Biochemist: What surface of the target does the binder cover?

Structural biologist: A helical face of BAG family molecular chaperone regulator 2 from Arabidopsis thaliana, where hydrophobic side chains lie among charged ones. Every structure and outcome we discuss is a computational prediction, not a measurement.

Biochemist: The target sequence is: GPGSSSKAISDISFQVERLAGQLSAFDTVIGKGGKVEEKNLENLMEMLMNQLVKLDAISGDGDVKLKKKMQEERLHKYVEALDLLKIKNS

The starting binder, our first template, is: SIEEVRRFIAEAREVIEKIDAKNAEARGLVEEYEEYERELEEVLADHESSDSSEEAELEFAKAHRKFRLFILIALAKVKQANQ

Backbone model:
Amino acid sequence: GPGSSSKAISDISFQVERLAGQLSAFDTVIGKGGKVEEKNLENLMEMLMNQLVKLDAISGDGDVKLKKKMQEERLHKYVEALDLLKIKNS
Amino acid sequence: SIEEVRRFIAEAREVIEKIDAKNAEARGLVEEYEEYERELEEVLADHESSDSSEEAELEFAKAHRKFRLFILIALAKVKQANQ
């Protein structure tokens, strides 16, 4: 029901914030000319995509729909940023 | 009785309609797969025919990731349907 969908989105939102922190850390290292282990970048990509898969399974109207769209837009921006970071790190 | 037979026909019709709806959903996934595959093949062909540039590698990486994401979502849907 609505309560279950709202909790699922809240759980996803928490994970997205954590993953954004990891992305920011990798961006900083690579931006300063450092290297990040490729498997760590691949792991972050997998975790980001898994959140998108979870979001795709959530349906709802009103507030749920708005929050879902917001997190989807954030995640898409993050995976695109990571695409570039993987190339810069290679 | 005739009424019992008519009720059975109505119930059977409902089952057949549900099967048809599932088949339509599956055909939709196949069509979507074909679109992603076509996009990836085009980007791959462009990548093979051009100098290796950051822009070209980025476009290839994006296309590959989009394809991977679609596959993950499709697999999740199939797993859900089998439970």

How do they meet?

Structural biologist: Through the binder's third helix. Its Glu57 and Leu58 lie against target Ile87, and its Arg65 forms a salt bridge with target Asp83. Further along, binder Leu69, Leu72 and Ile73 cover a patch formed by target Met49, Leu52 and Val53.

Biochemist: The first substitution is Gln80Arg, in that helix. The glutamine makes no lasting contact with the target. What happens?

Structural biologist: The variant ranks better and becomes the template. Arg80 forms a salt bridge with target Asp56 and rests against target Ala57. Its length and positive charge probably let it use an acidic group that glutamine leaves unengaged.

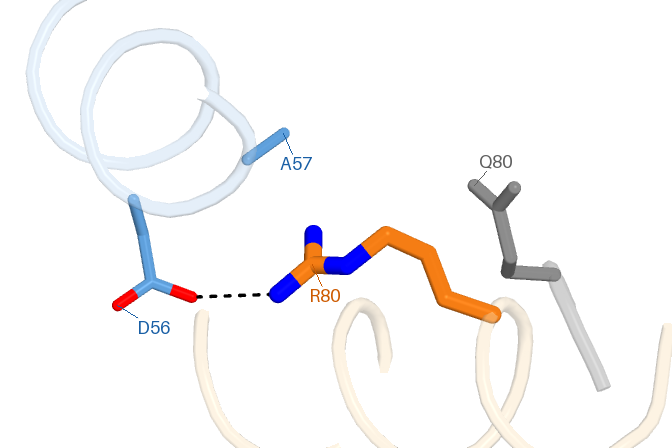
Gln80Arg beside target Asp56 and Ala57, with the old side chain gray, the new one orange and target residues blue. Each close-up shows one of several predicted models, with close polar atoms joined by dashes; only those that persist from model to model count as bonds in the text.

Biochemist: What about Ser49Ala, in the second helix, where the serine is clear of the target?

Structural biologist: The ranking hardly moves, so the template stays. Alanine makes no contact either.

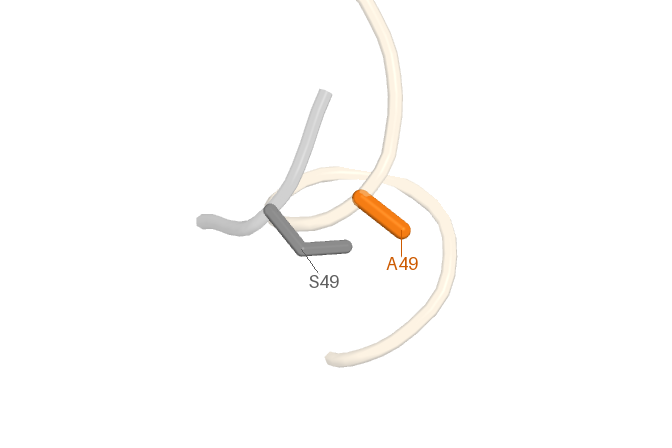
Ser49Ala, with no target residue near enough to draw.

Biochemist: Next come Ile16Met and Lys77Arg together. Ile16, in the first helix, is off the interface, while Lys77, in the third, pairs with target Asp56.

Structural biologist: They rank about level with the template and are not kept. Met16 stays off the interface, and Arg77 makes the same salt bridge, so one positive group apparently substitutes for another.

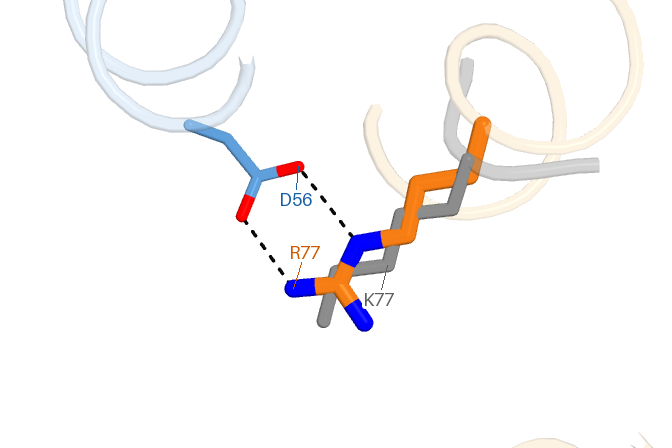
Lys77Arg beside target Asp56.

Biochemist: And Ala24Pro, Ser52Gly and Ala61Leu? The first two are in binder loops without target contacts, and Ala61, in the third helix, just grazes target Asp83 and Ile87.

Structural biologist: This variant ranks better, and all three substitutions enter the template. Leu61 packs against target Lys86 and Ile87, and binder Glu57 settles against Ile87. Leucine plausibly fills space that alanine leaves open. The loop residues still touch nothing on the target, but they could affect the fold, so the credit cannot be assigned.

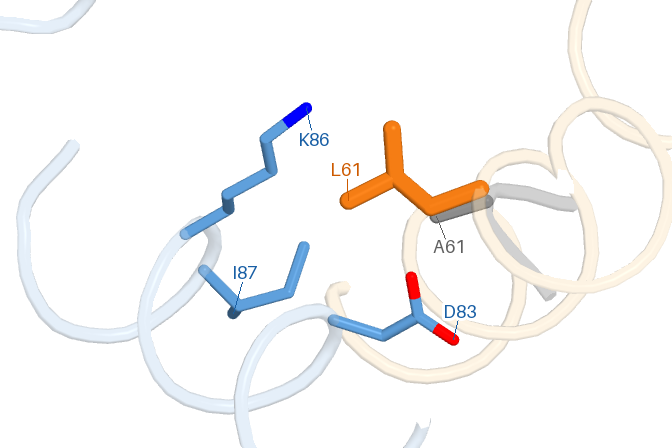
Ala61Leu with target Asp83, Lys86 and Ile87.

Biochemist: Now Glu54Asp with Leu72Ala, both in the third helix. Glu54 leans on target Ile87, and Leu72 on target Met49.

Structural biologist: There is no real difference in rank, and the template stands. Asp54 still meets Ile87, while Ala72 only brushes target Val53. The leucine's contact with Met49 seems dispensable, perhaps because binder Arg68 and Leu69 also cover that methionine.

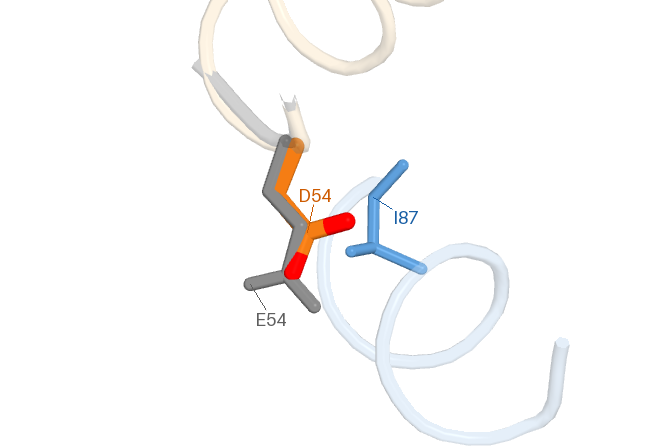
Glu54Asp next to target Ile87.

Biochemist: What of Leu72Glu with Ile73Glu? Leu72 sits on target Met49, and Ile73 on target Val53 and Asp56.

Structural biologist: That ranks far worse and is dropped. The prediction cannot place the binder with confidence, so there are no new contacts to describe. Burying carboxylates against a hydrophobic patch, close to Asp56, is probably costly, though either substitution could be the main cause.

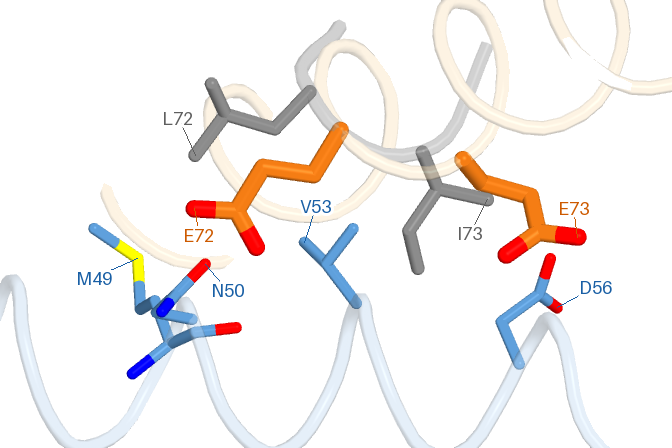
Leu72Glu and Ile73Glu laid onto the template's pose, near target Met49, Asn50, Val53 and Asp56.

Biochemist: Then Ala10Arg, at a first-helix position without a target contact.

Structural biologist: It ranks much the same and is left out. Even the long arginine finds no partner on the target from there.

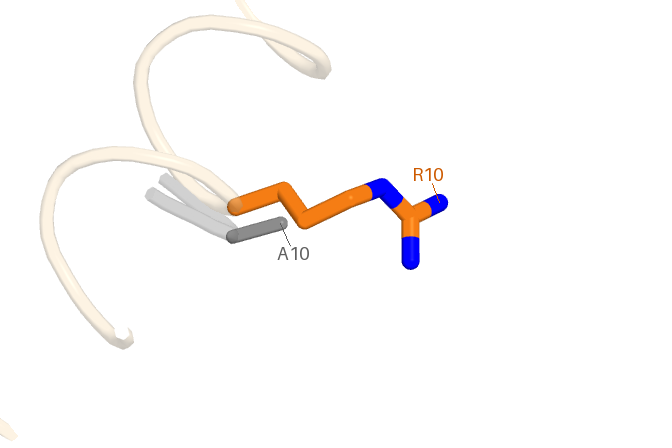
Ala10Arg, with no target residue in drawing range.

Biochemist: How does Leu69Ser fare? That leucine lies against target Met49 and Leu52.

Structural biologist: Worse, so the leucine stays. Serine scarcely reaches either residue, and a small polar group presumably leaves this greasy patch poorly covered. Binder Arg68 is no longer near the like charge of target Lys86, but any relief is not enough to compensate.

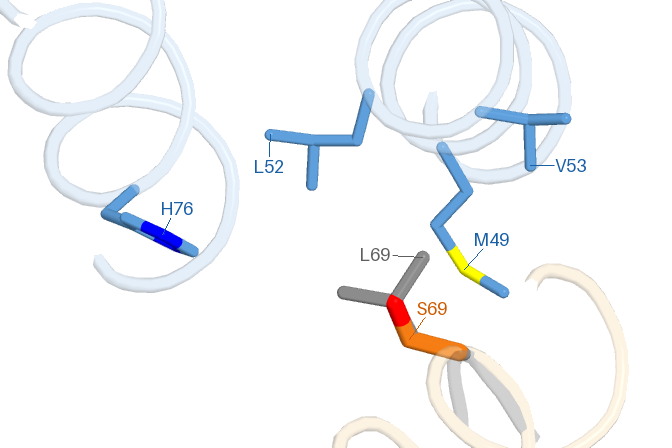
Leu69Ser among target Met49, Leu52, Val53 and His76.

Biochemist: Take Glu54Ile, Lys62Ser and Arg68Glu, all in the third helix. Glu54 rests on target Ile87, and Lys62 skims target Asp83. Arg68 pairs with target Glu42, lies on Met49 and comes near Lys86.

Structural biologist: The combination ranks worse and is set aside. Ile54 only grazes target Leu84 and Ile87, and Ser62 has no steady contact. Glu68 keeps Met49 but loses the salt bridge. Elsewhere on the binder, Arg80 loses its bridge to target Asp56, Arg65 comes near target Lys86, and Leu72 gains target Val53. Putting an acid beside Glu42 is a plausible cause, but this variant does not isolate it.

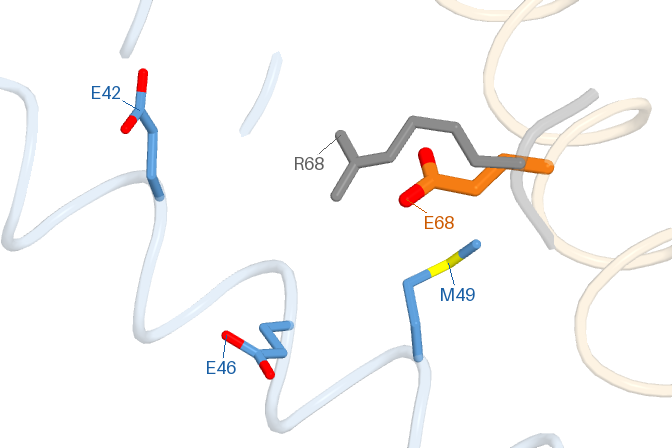
Arg68Glu with target Glu42, Glu46 and Met49.

Biochemist: What does Lys62Arg do on its own? The lysine has only that light touch on target Asp83.

Structural biologist: It leaves the ranking essentially unchanged, and Lys62 remains. Arg62 forms a salt bridge with target Glu80, as does binder Arg65. The contacts don't explain why this brings no gain, although exposed ion pairs often contribute little because water competes for them.

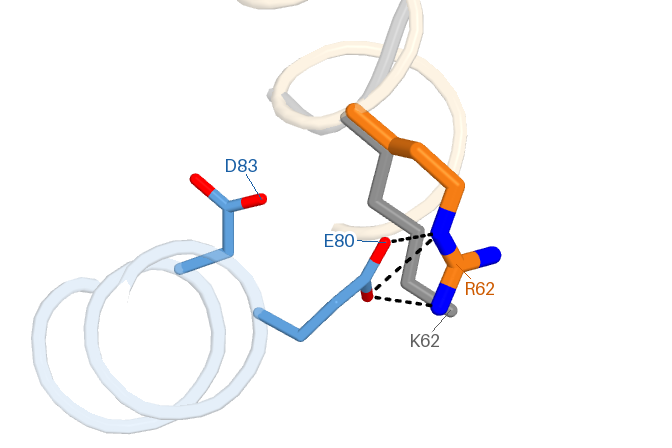
Lys62Arg near target Glu80 and Asp83.

Biochemist: Now Ile16Met with Glu57Lys. Ile16 is away from the target, and Glu57 lies along target Ile87.

Structural biologist: The pair ranks better and gives us a new template. Lys57 keeps the contact with Ile87 and adds a hydrogen bond to target Ser90, the last residue of the chain. Lysine suits such a site, with a hydrocarbon stem for packing and a tip that donates hydrogen bonds. Met16 makes no contact and brought no gain in its earlier pairing, so Lys57 is the likelier cause, though it is not tested alone.

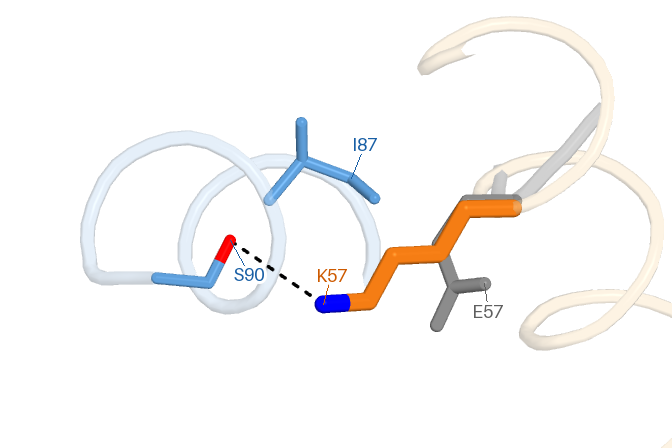
Glu57Lys with target Ile87 and Ser90.

Biochemist: And Glu54Asp with Lys77Arg? Glu54 touches target Ile87, and in this template Lys77 only just reaches target Asp56.

Structural biologist: The result is about even, so neither is adopted. Asp54 holds on to Ile87 and Arg77 bridges to Asp56, while binder Arg68 slips off target Met49. These may be small changes that offset one another.

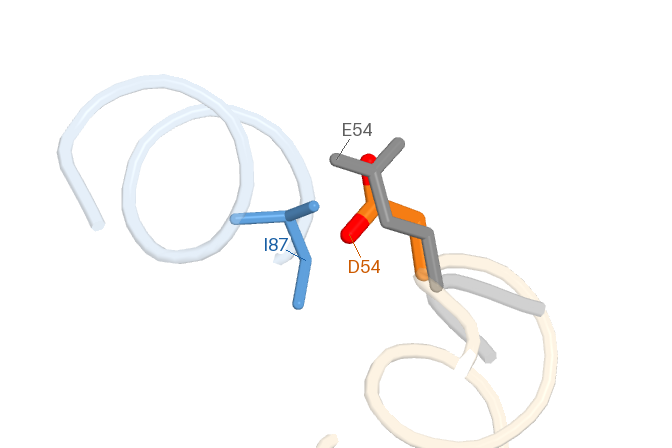
Glu54Asp beside target Ile87.

Biochemist: Suppose Lys62Arg and Lys77Arg go in together. The lysines make glancing contact with target Asp83 and Asp56, respectively.

Structural biologist: The variant ranks alongside the template, which is retained. Arg62 pairs with target Glu80 and Arg77 with Asp56. Evidently a modelled salt bridge need not improve a design.

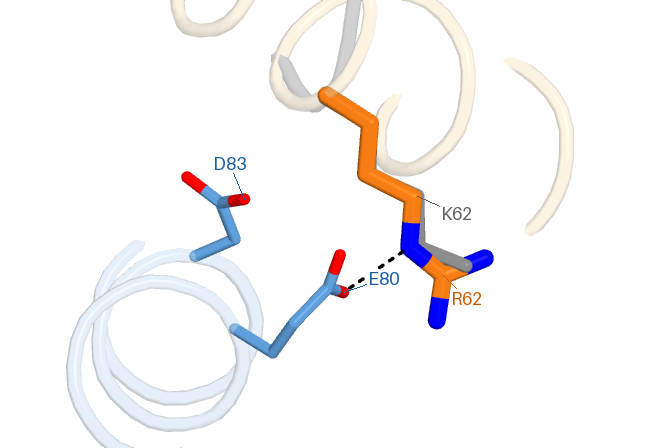
Lys62Arg with target Glu80 and Asp83.

Biochemist: Next, Leu61Phe and Arg80Leu. Leu61 packs against target Lys86 and Ile87, while Arg80 pairs with target Asp56 and touches Ala57.

Structural biologist: These rank far worse, and both are discarded. Phe61 keeps the same neighbors and binder Leu72 picks up target Val53, but Leu80 loses the salt bridge and hardly meets Ala57. That loss probably matters, given the gain from Gln80Arg alone. The bulkier ring at binder position 61 may also fit poorly.

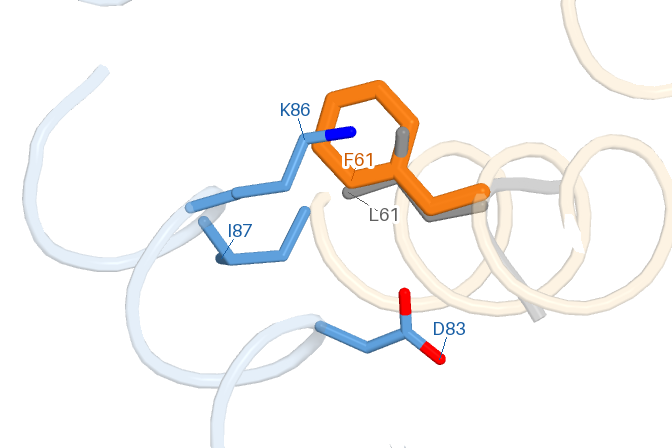
Leu61Phe with target Asp83, Lys86 and Ile87.

Biochemist: What about Leu72Arg with Ala76Leu? Leu72 contacts target Met49, and Ala76, a helical turn further on, lightly touches target Val53.

Structural biologist: The variant ranks far worse, with no reliable placement of the binder, and the template is unchanged. A charge over the hydrophobic patch could be responsible, as could crowding where only an alanine sat. The two cannot be separated here.

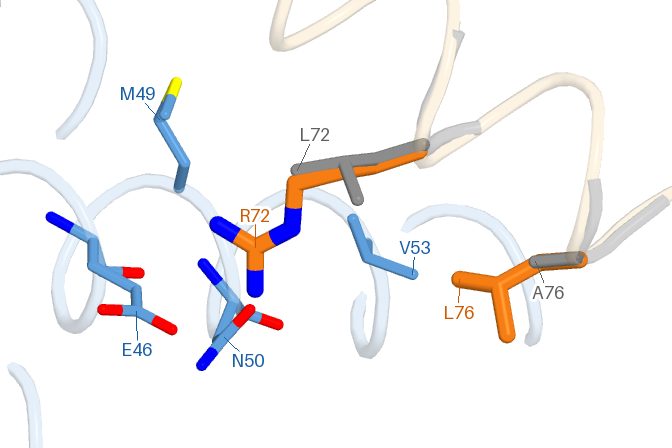
Leu72Arg and Ala76Leu laid onto the template's pose, near target Glu46, Met49, Asn50 and Val53.

Biochemist: Then Lys57Asp and Leu69Met. Lys57 engages target Ile87 and Ser90, and Leu69 covers target Met49 and Leu52.

Structural biologist: Together they rank worse, so we keep the template. Asp57 loses the hydrogen bond and most of its contact with Ile87. Met69 keeps both partners, and binder Lys77 gains a bridge to target Asp56. The short, acidic aspartate looks the likelier problem, but methionine's different shape may contribute.

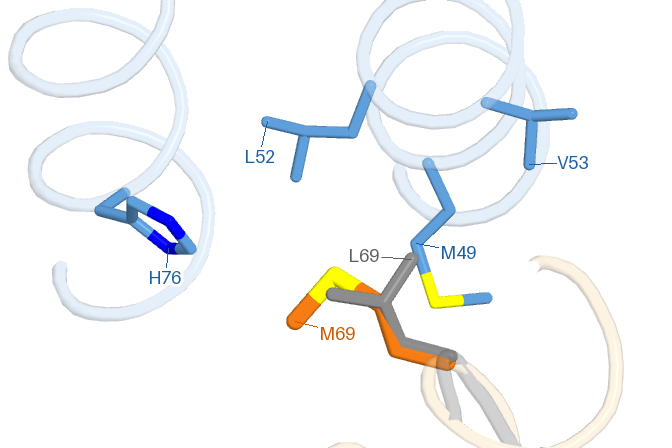
Leu69Met among target Met49, Leu52, Val53 and His76.

Biochemist: Does Arg27Glu matter? It reverses a charge in the second helix, where the arginine has no target partner.

Structural biologist: The rank stays roughly where it was, and Arg27 is kept. Glutamate finds no partner either, so the charge there seems unimportant to the interface.

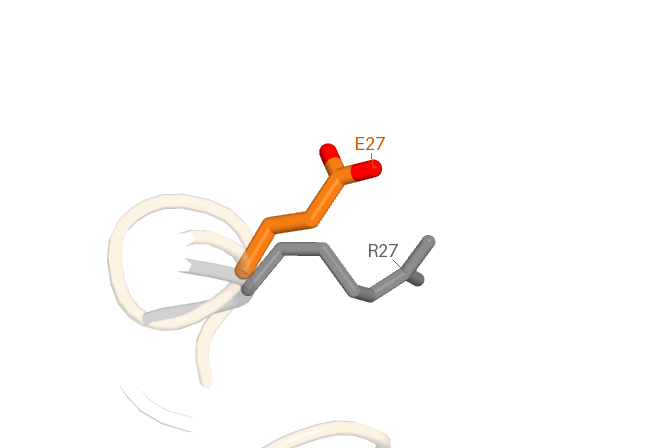
Arg27Glu, with no target residue close enough to show.

Biochemist: And Lys77Arg by itself, replacing the lysine that brushes target Asp56?

Structural biologist: It ties with the template, more or less, and is not carried forward. Arg77 does form the salt bridge, but binder Arg80 already pairs with Asp56, so another partner may add little.

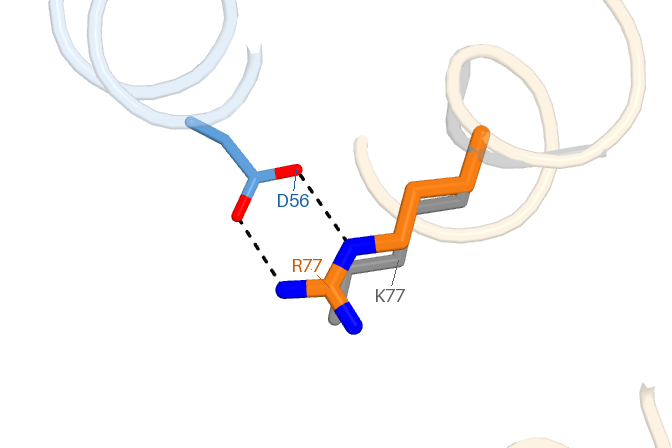
Lys77Arg next to target Asp56.

Biochemist: Consider Lys22Gln, Phe67Ala and Leu72Ala. Lys22, in the first helix, and Phe67, in the third, have no steady target contact, while Leu72 lies on target Met49.

Structural biologist: No appreciable change in rank follows, and the template holds. Gln22 and Ala67 stay off the interface, and Ala72 just skims target Val53. Again, a small nonpolar residue appears sufficient at binder position 72.

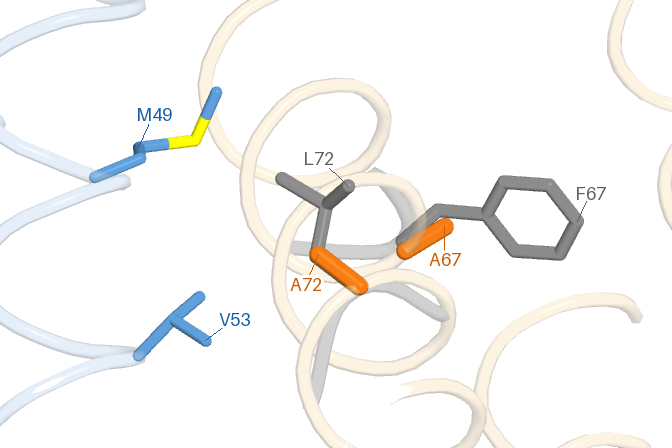
Leu72Ala and Phe67Ala, with target Met49 and Val53.

Biochemist: Which design comes out best overall?

Structural biologist: The template carrying Ile16Met, Ala24Pro, Ser52Gly, Glu57Lys, Ala61Leu and Gln80Arg. It ranks far better than the starting binder, and its interface is predicted with confidence.

Its sequence is: SIEEVRRFIAEAREVMEKIDAKNPEARGLVEEYEEYERELEEVLADHESSDGSEEAKLEFLKAHRKFRLFILIALAKVKRANQ

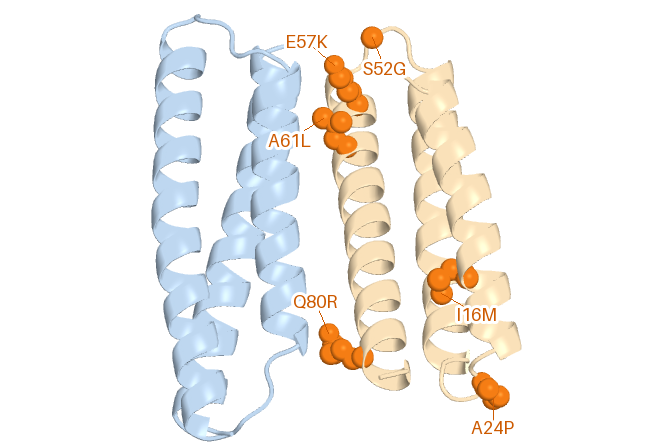
The whole final complex, with the target pale blue, the binder pale orange and side chains that differ from the start as orange spheres.

Biochemist: So what does this target want from a binder?

Structural biologist: The predictions favor a helix with hydrophobic side chains over the target's nonpolar patches and long, positive ones at selected polar sites. The clearest evidence, from single substitutions, supports binder Arg80 against target Asp56, and binder Leu69 against target Met49 and Leu52. Around target Ile87, the favored set is binder Leu58, Leu61 and Lys57, with the lysine reaching target Ser90, though support for the latter two comes from combined changes.

Binder Arg65 pairs with target Asp83, binder Arg68 with target Glu42, and binder Ile73 covers target Val53. All are worth keeping, although Arg65, like Leu58, is never varied. Binder position 72 appears to accept leucine or alanine.

The predictions argue against serine at binder position 69. Less certainly, because other substitutions accompany them, they disfavor charges at binder positions 72 and 73, aspartate at 57, glutamate at 68, extra bulk at 76 and leucine at 80. Swapping lysine for arginine at 62 or 77 brings no predicted benefit, even with the added salt bridges.